A phenylalanine on a loop of the target, a pectinesterase inhibitor domain-containing protein from Nepetoideae, lies against both helices of a 64-residue minibinder. A nearby proline and a tryptophan on a target helix extend this nonpolar surface, and charged and polar residues border it.

Target sequence: MPVSTSHKRRSRRRSNDSDSDDTEQTLRDLCSEIDKSDMCWNILKSELHRFSDSNDRDIFDGVIDLAIEKSKEIHEKINQWFSDSNNDKLKDKYNSCSKNYNDIDRNLEEARKNLDSDHYQKISDQINGAREKLNKCKHEFGADSFDPAHVRDRNNEIGLYLDMVRAAEDRLEDYDDDDDRKKN

Starting binder sequence: SLKEAYEEFKAFVEGFSYVLEKNEGSLSESERKFLKSIRKKLEAAFEVFEDFYEAYVEEEKKLQ

Here is the predicted structure of the unmutated complex.
């Protein structure tokens, strides 16, 4: 049914709801779009309580909240390592990464606000902005660099969360693309 | 070799730091404070060795 209107818009199918089987299937489908799909599923399975419904908005809302929490957790760990380190080269790298994580946090928070106001195009740009800042921190801690705080592993972890946010956002845009834009 | 010593020292400090973080909740406050002070000393010592090693590698390049 190419025009997806109808049936679903009649509102009622029924009620509802938040059936964990439907939510689990939706999350498995989302993870199938991600290279590290098994890791994605292991994370989302442990966080099922965040998802009240299987619709794409509720899925995005839960995934972006999870990404924001993880980003802030990592940001705080980097700040602790900055305070605790006696190694000047490491302190410079931790400071650089802390600034980049501040920007990751800001981009994700703004993306969440743009969901609340249905500004989906801005959300996509903000996910890209967060990835750009993550890549700057990744450049501080390359494969062979001295990394006692294991920032490389933390950066790879948040990168997976950003992949999950992107996959969730793509599902939102697919829904919007069904409205024929005859724009000029 | 000097490169092997560098890599082993780096790996030791990284491993010490990882193990300390993973076990921090099972340590007393005095144990945690002591081991964190050791971690800070290891980081500083590695920085001195790393500075030397980087200079050594750069000088080797000029001889090529």
């Amino acid at each position: 049914m190419p025009v997806s209107t109808s049936h679903k818009r009649r509102s009622r199918r029924r009620s509802n709801d938040s059936d964990s089987d439907d939510t689990e299937q939706t999350l498995r489908d989302l993870c199938s779009e991600i290279d590290k799909s098994d890791m994605c599923w292991n994370i989302l399975k442990s966080e099922l309580h965040r998802f009240s419904d299987s619709n794409d908005r509720d899925i995005f809302d839960g995934v972006i909240d999870l990404a924001i929490e993880k980003s802030k957790e990592i940001h705080e760990k980097i700040n602790q390592w900055f305070s605790d380190s006696n190694n000047d080269k490491l302190k410079d790298k931790y400071n650089s990464c802390s600034k980049n994580y501040n920007d990751i946090d800001r981009n994700l928070e703004e993306a969440r606000k743009n969901l609340d106001s249905d500004h989906y195009q801005k959300i996509s740009d903000q996910i890209n902005g967060a990835r750009e800042k993550l890549n700057k921190c990744k450049h501080e801690f390359g494969a062979d660099s001295f990394d006692p705080a294991h920032v490389r592993d933390r950066n790879n972890e948040i990168g997976l969360y950003l992949d999950m946010v992107r996959a969730a956002e793509d599902r939102l845009e697919d829904y919007d693309d069904d409205d024929d834009r005859k724009k000029n | 070799s000097l490169k092997e010593a560098y890599e082993e020292f780096k790996a030791f400090v990284e491993g010490f730091s990882y193990v300390l973080e993973k076990n921090e909740g099972s340590l007393s406050e005095s144990e945690r404070k002591f081991l964190k002070s050791i971690r800070k000393k290891l980081e500083a010592a590695f920085e001195v060795f790393e500075d030397f090693y980087e200079a050594y590698v750069e000088e080797e390049k000029k001889l090529q």

Every judgment about binding here, like every structure, comes from computation rather than measurement.

At the start, binder residues K10, V13 and E14 on helix 1 and F46 on helix 2 surround that phenylalanine, target F146. Binder S17 and R39 rest against target W81, while salt bridges reach target D84, K89 and R154. Each round mutates the current lead, the best binder so far, beginning with the starting design.

In round 1, V13->P/E47->K greatly reduces predicted binding. In the lead, V13 touches target F146, and E47 lies against target N87 while hydrogen bonding to the backbone of target D88. The variant cannot be placed reliably on the target. Proline probably disrupts helix 1, although the charge reversal may also contribute.

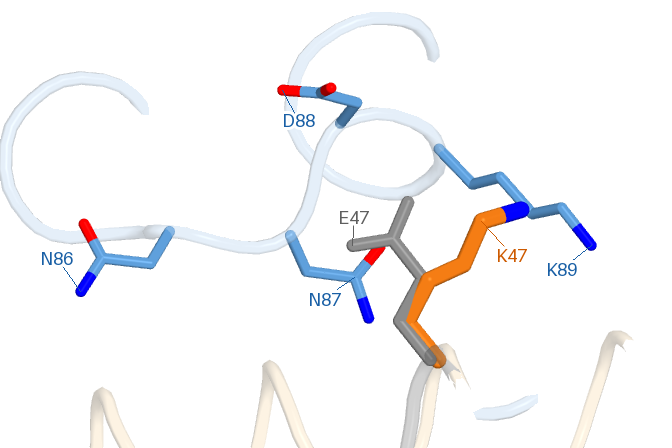
E47->K is overlaid on the earlier pose near target N87, D88 and K89, with the old side chain gray, the new one orange and target residues blue. Throughout, dashed lines are the polar contacts of just the one model drawn; the text follows the consensus of the predictions, so the two can differ.

Round 2 tries K10->I/E21->S, and predicted affinity decreases sharply. Binder K10 normally touches target F146 and hydrogen bonds to the backbone of target D144, while binder E21 pairs with target R154. No dependable complex emerges, plausibly because isoleucine lacks a side-chain hydrogen bond donor and serine lacks a charge.

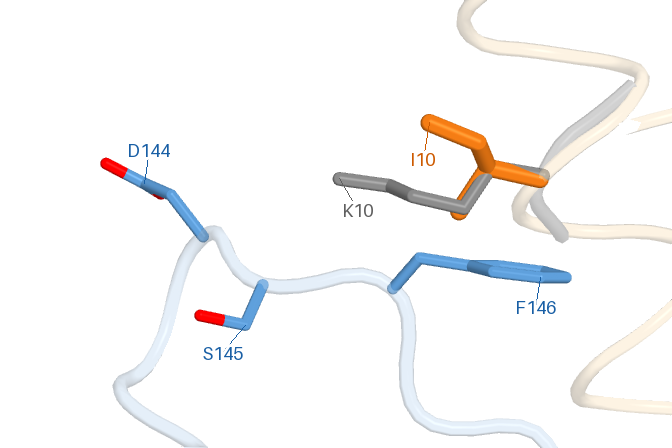
K10->I is shown beside target D144, S145 and F146.

With E21->D/E50->N in round 3, predicted binding is reduced. The shorter D21 keeps the salt bridge to target R154 and adds one to target K77. Binder position 50, which only grazes target K89 and F146 in the lead, now grazes K89 alone. These contacts do not explain the decline.

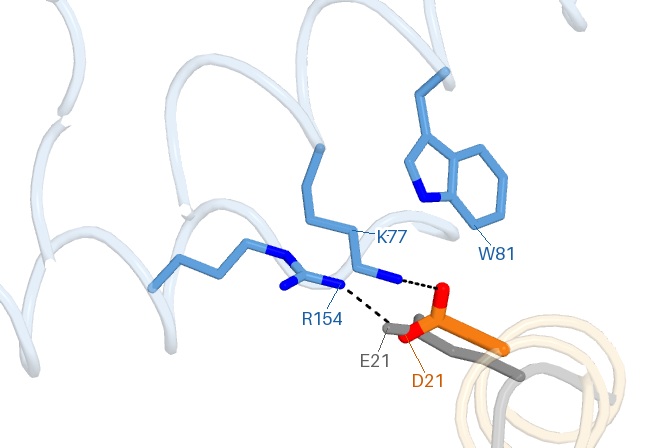
E21->D appears with target K77, W81 and R154.

Round 4 introduces R39->E/E50->R, and predicted affinity decreases. Binder E39 still leans on target W81 but cannot reproduce arginine's salt bridge to target D84, and the new R50 merely brushes target F146. Elsewhere, binder E47 gains a hydrogen bond to target N87, while binder E43 and E54 lose their links to target S85 and K89. Placing an acid beside target D84 is a likely cost.

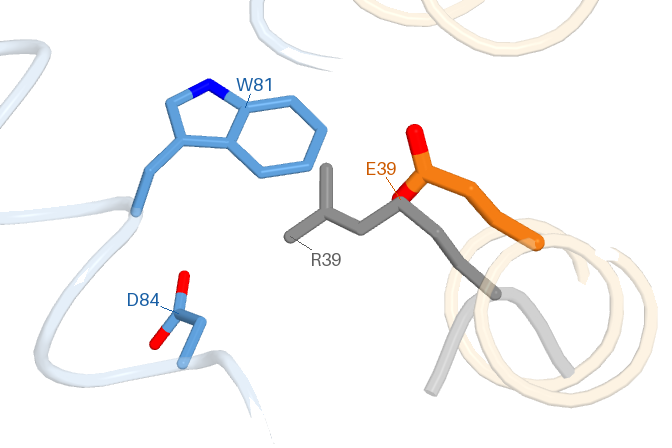
R39->E is drawn next to target W81 and D84.

The round 5 pair, E14->K/R39->K, leaves predicted binding much reduced. In the lead, E14 lies along target F146, D147 and P148, hydrogen bonding to the D147 backbone and, through its own backbone, to target H150. The variant's placement is uncertain. Since K39 preserves the positive charge, the reversal at position 14 is the stronger suspect.

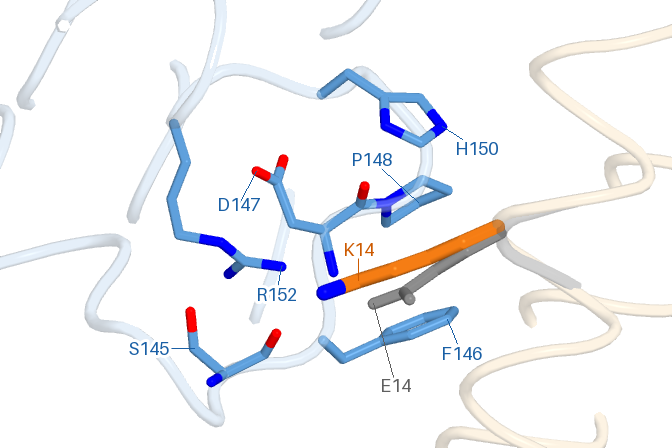
E14->K is superimposed on the earlier pose beside target F146, D147, P148 and H150.

Round 6 combines E14->K/E47->Y/E50->Q, with a large decrease in predicted affinity. The acids that hydrogen bond to the target backbone at D147 and D88 are both gone, and no clear binding mode remains. Lysine cannot accept a hydrogen bond as glutamate does, which may account for both this result and the previous one.

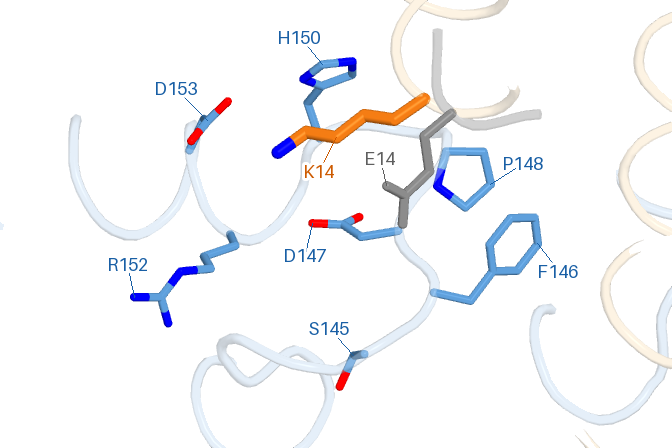
E14->K is shown among target F146, D147, H150 and R152.

In round 7, K36->E/E43->R/E47->K strongly reduces predicted binding. On the lead's helix 2, K36 skims target D84, E43 hydrogen bonds to target S85 and N87, and E47 adjoins target N87. The new contacts cannot be read reliably, but these reversals may put an acid near target D84 and positive charges near target K89.

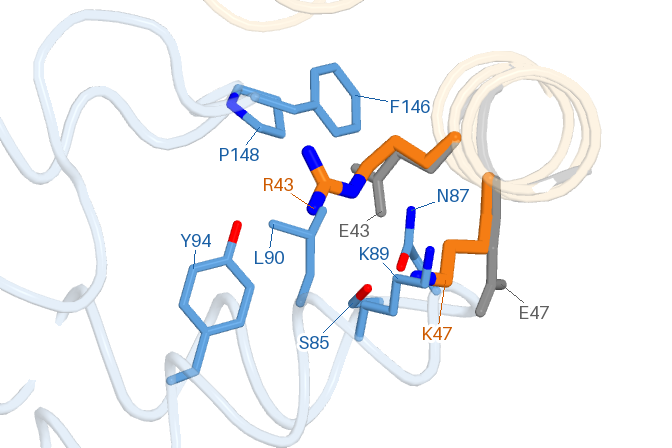
E43->R/E47->K is overlaid on the earlier pose near target S85, N87, K89 and F146.

Round 8 brings S17->A/I38->V, and predicted binding is improved. Binder A17 sits against target W81 and P148 just as serine does, while position 38 has no consistent target contact before or after. Alanine favors helices and avoids burying a hydroxyl, a plausible benefit, though the mutations are not tested separately. This variant becomes the current lead.

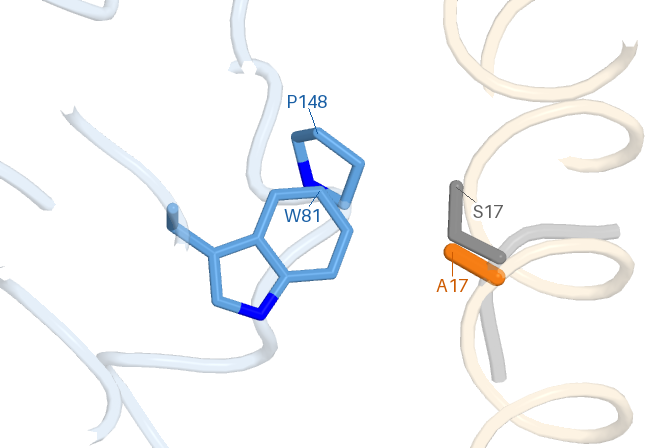
S17->A is drawn with target W81 and P148.

After S30->G/E54->K in round 9, predicted affinity increases. Binder position 54 gives up its salt bridge to target K89, and neither new residue holds a lasting target contact. Elsewhere, binder K36 gains a salt bridge to target D84, and binder K40 and A44 settle against target N86. A small shift of helix 2 may be responsible. Both mutations join the current lead.

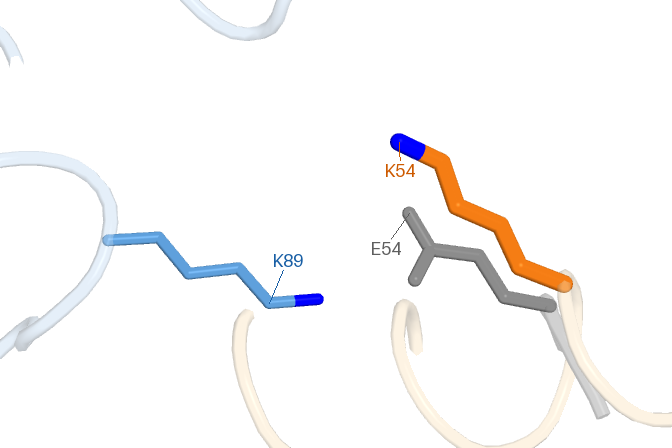
E54->K appears alongside target K89.

Round 10 tests V13->G/E21->V/F46->V, and predicted binding is greatly reduced. In the current lead, V13 and F46 flank target F146, and E21 bridges to target K77 and R154. The variant has no trustworthy pose. Smaller side chains probably leave target F146 poorly covered, while valine at position 21 cannot form salt bridges.

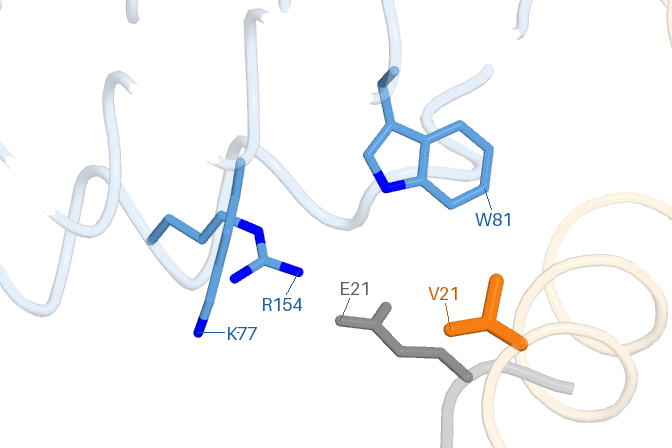
E21->V is shown near target K77, W81 and R154.

With Y18->E/R39->L/F46->L in round 11, predicted affinity decreases steeply. The replaced residues contact target H150, target W81 and D84, and target F146, respectively. No convincing complex is modelled, so the lost aromatic rings and the lost salt bridge remain equally possible causes.

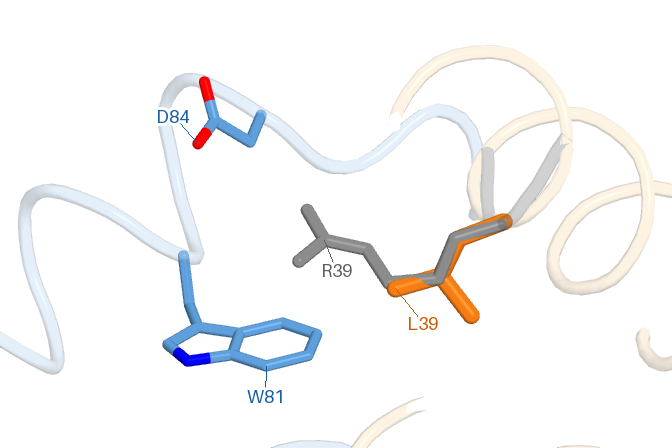
R39->L is superimposed on the earlier pose beside target W81 and D84.

Round 12 applies E14->R/E21->Y/E43->I, which markedly reduces predicted binding. The lead's glutamates form polar links to target D147, target K77 and R154, and target S85, respectively. With all of them replaced and the variant's position unresolved, no single mutation can be blamed.

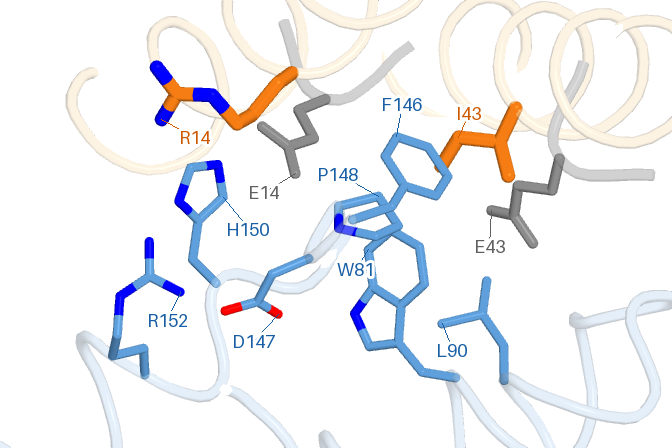
E14->R/E43->I is drawn among target W81, F146, D147 and P148.

In round 13, K10->P/F46->Y produces a large decrease in predicted affinity. Both new residues still touch target F146, but the hydrogen bond to target D144 disappears, as do the contacts of binder K36 with target D84 and binder K40 with target N86. A new salt bridge from binder E50 to target K89 comes with binder K54 close to that same positive charge. Proline may distort helix 1, and tyrosine's hydroxyl may fit poorly.

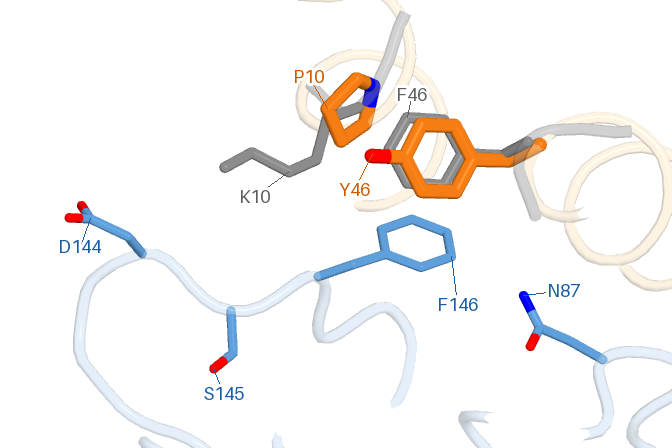
K10->P/F46->Y appears with target N87, D144 and F146.

Round 14 makes E14->R/D51->N, and predicted binding is severely reduced. The mutations remove the acid facing the target D147 backbone and the acid paired with target K89, and no reliable arrangement is found. This again suggests that a positive side chain suits binder position 14 poorly.

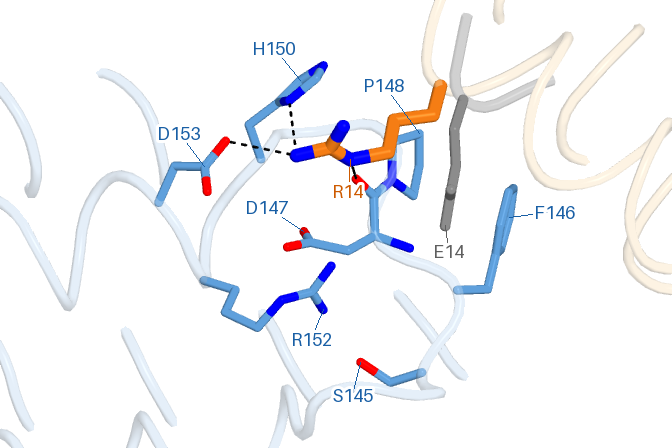
E14->R is shown beside target F146, D147, H150 and R152.

With S26->K/E43->I/E47->L in round 15, predicted binding is greatly improved. Binder I43 trades hydrogen bonds to target S85 and N87 for nonpolar contact with target W81, F146 and P148. Binder L47 stays against target N87 and reaches target F146, giving up hydrogen bonds to the target backbone but removing a negative charge near target D88. Binder K26, like the serine before it, has no persistent target contact.

Fuller burial of the nonpolar patch appears to outweigh the lost polar links, which include salt bridges to target K77 and D84. E43->I also occurs in round 12, where its companions may mask a benefit, or where it may lack help from L47. All three mutations pass into the current lead.

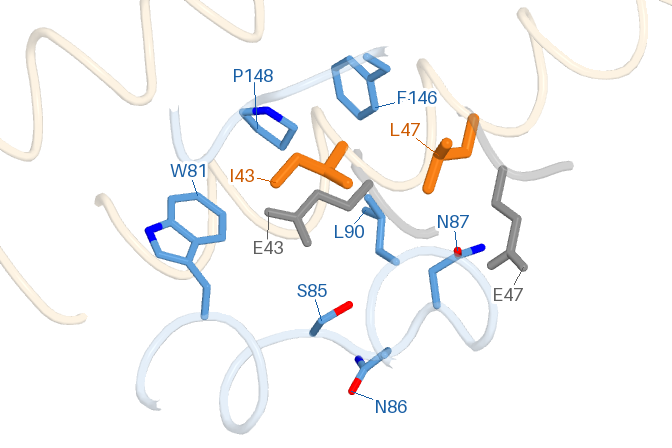
E43->I/E47->L is drawn among target W81, N87, F146 and P148.

Round 16 tries K10->L/E14->T/R39->W, and predicted affinity decreases greatly. The lead's residues hydrogen bond to the target backbone at D144 and D147 and pair with target D84. The variant finds no well-defined pose, suggesting that less polar side chains do not substitute for these links.

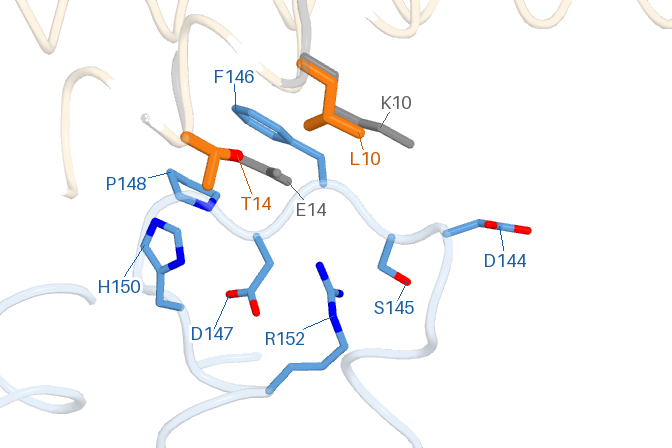
K10->L/E14->T is overlaid on the earlier pose near target D144, F146, D147 and H150.

The best design is therefore the round 15 variant, which carries S17->A/S26->K/S30->G/I38->V/E43->I/E47->L/E54->K. Its predicted binding is much improved over the start, and its interface is modelled with confidence.

Final binder sequence: SLKEAYEEFKAFVEGFAYVLEKNEGKLSEGERKFLKSVRKKLIAAFLVFEDFYKAYVEEEKKLQ

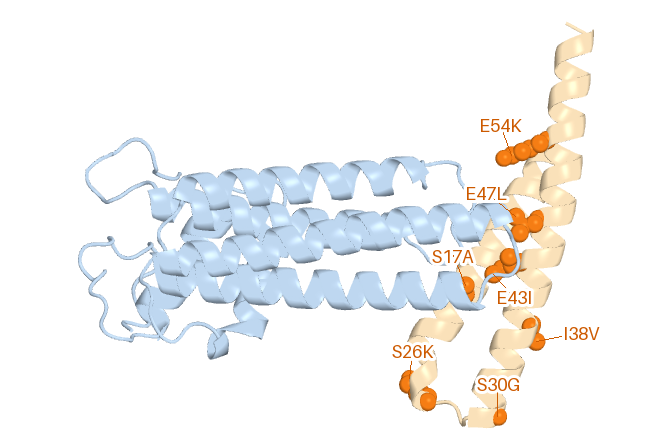
The final complex shows the target in pale blue and the binder in pale orange, with side chains that differ from the start as orange spheres.

For this target, the predictions favor a nonpolar core over target W81, F146 and P148. The binder supplies it with V13 and a small A17 on helix 1, and with aliphatic I43 and L47 beside aromatic F46 on helix 2. Around that core, they favor keeping binder K10 and E14 for hydrogen bonds to the target loop backbone, an acidic E21 opposite target R154, and a basic R39 spanning target W81 and D84. Binder Y18 and K40 complete the rim against target H150 and N86, whereas salt bridges to target K89 appear dispensable.

The predictions disfavor proline or glycine on the contact face of helix 1, a positive charge at binder position 14, smaller replacements for binder F46, and removal of the polar links at positions 10, 14, 21 and 39. Because every mutation is tested alongside others, these preferences are inferences about individual positions.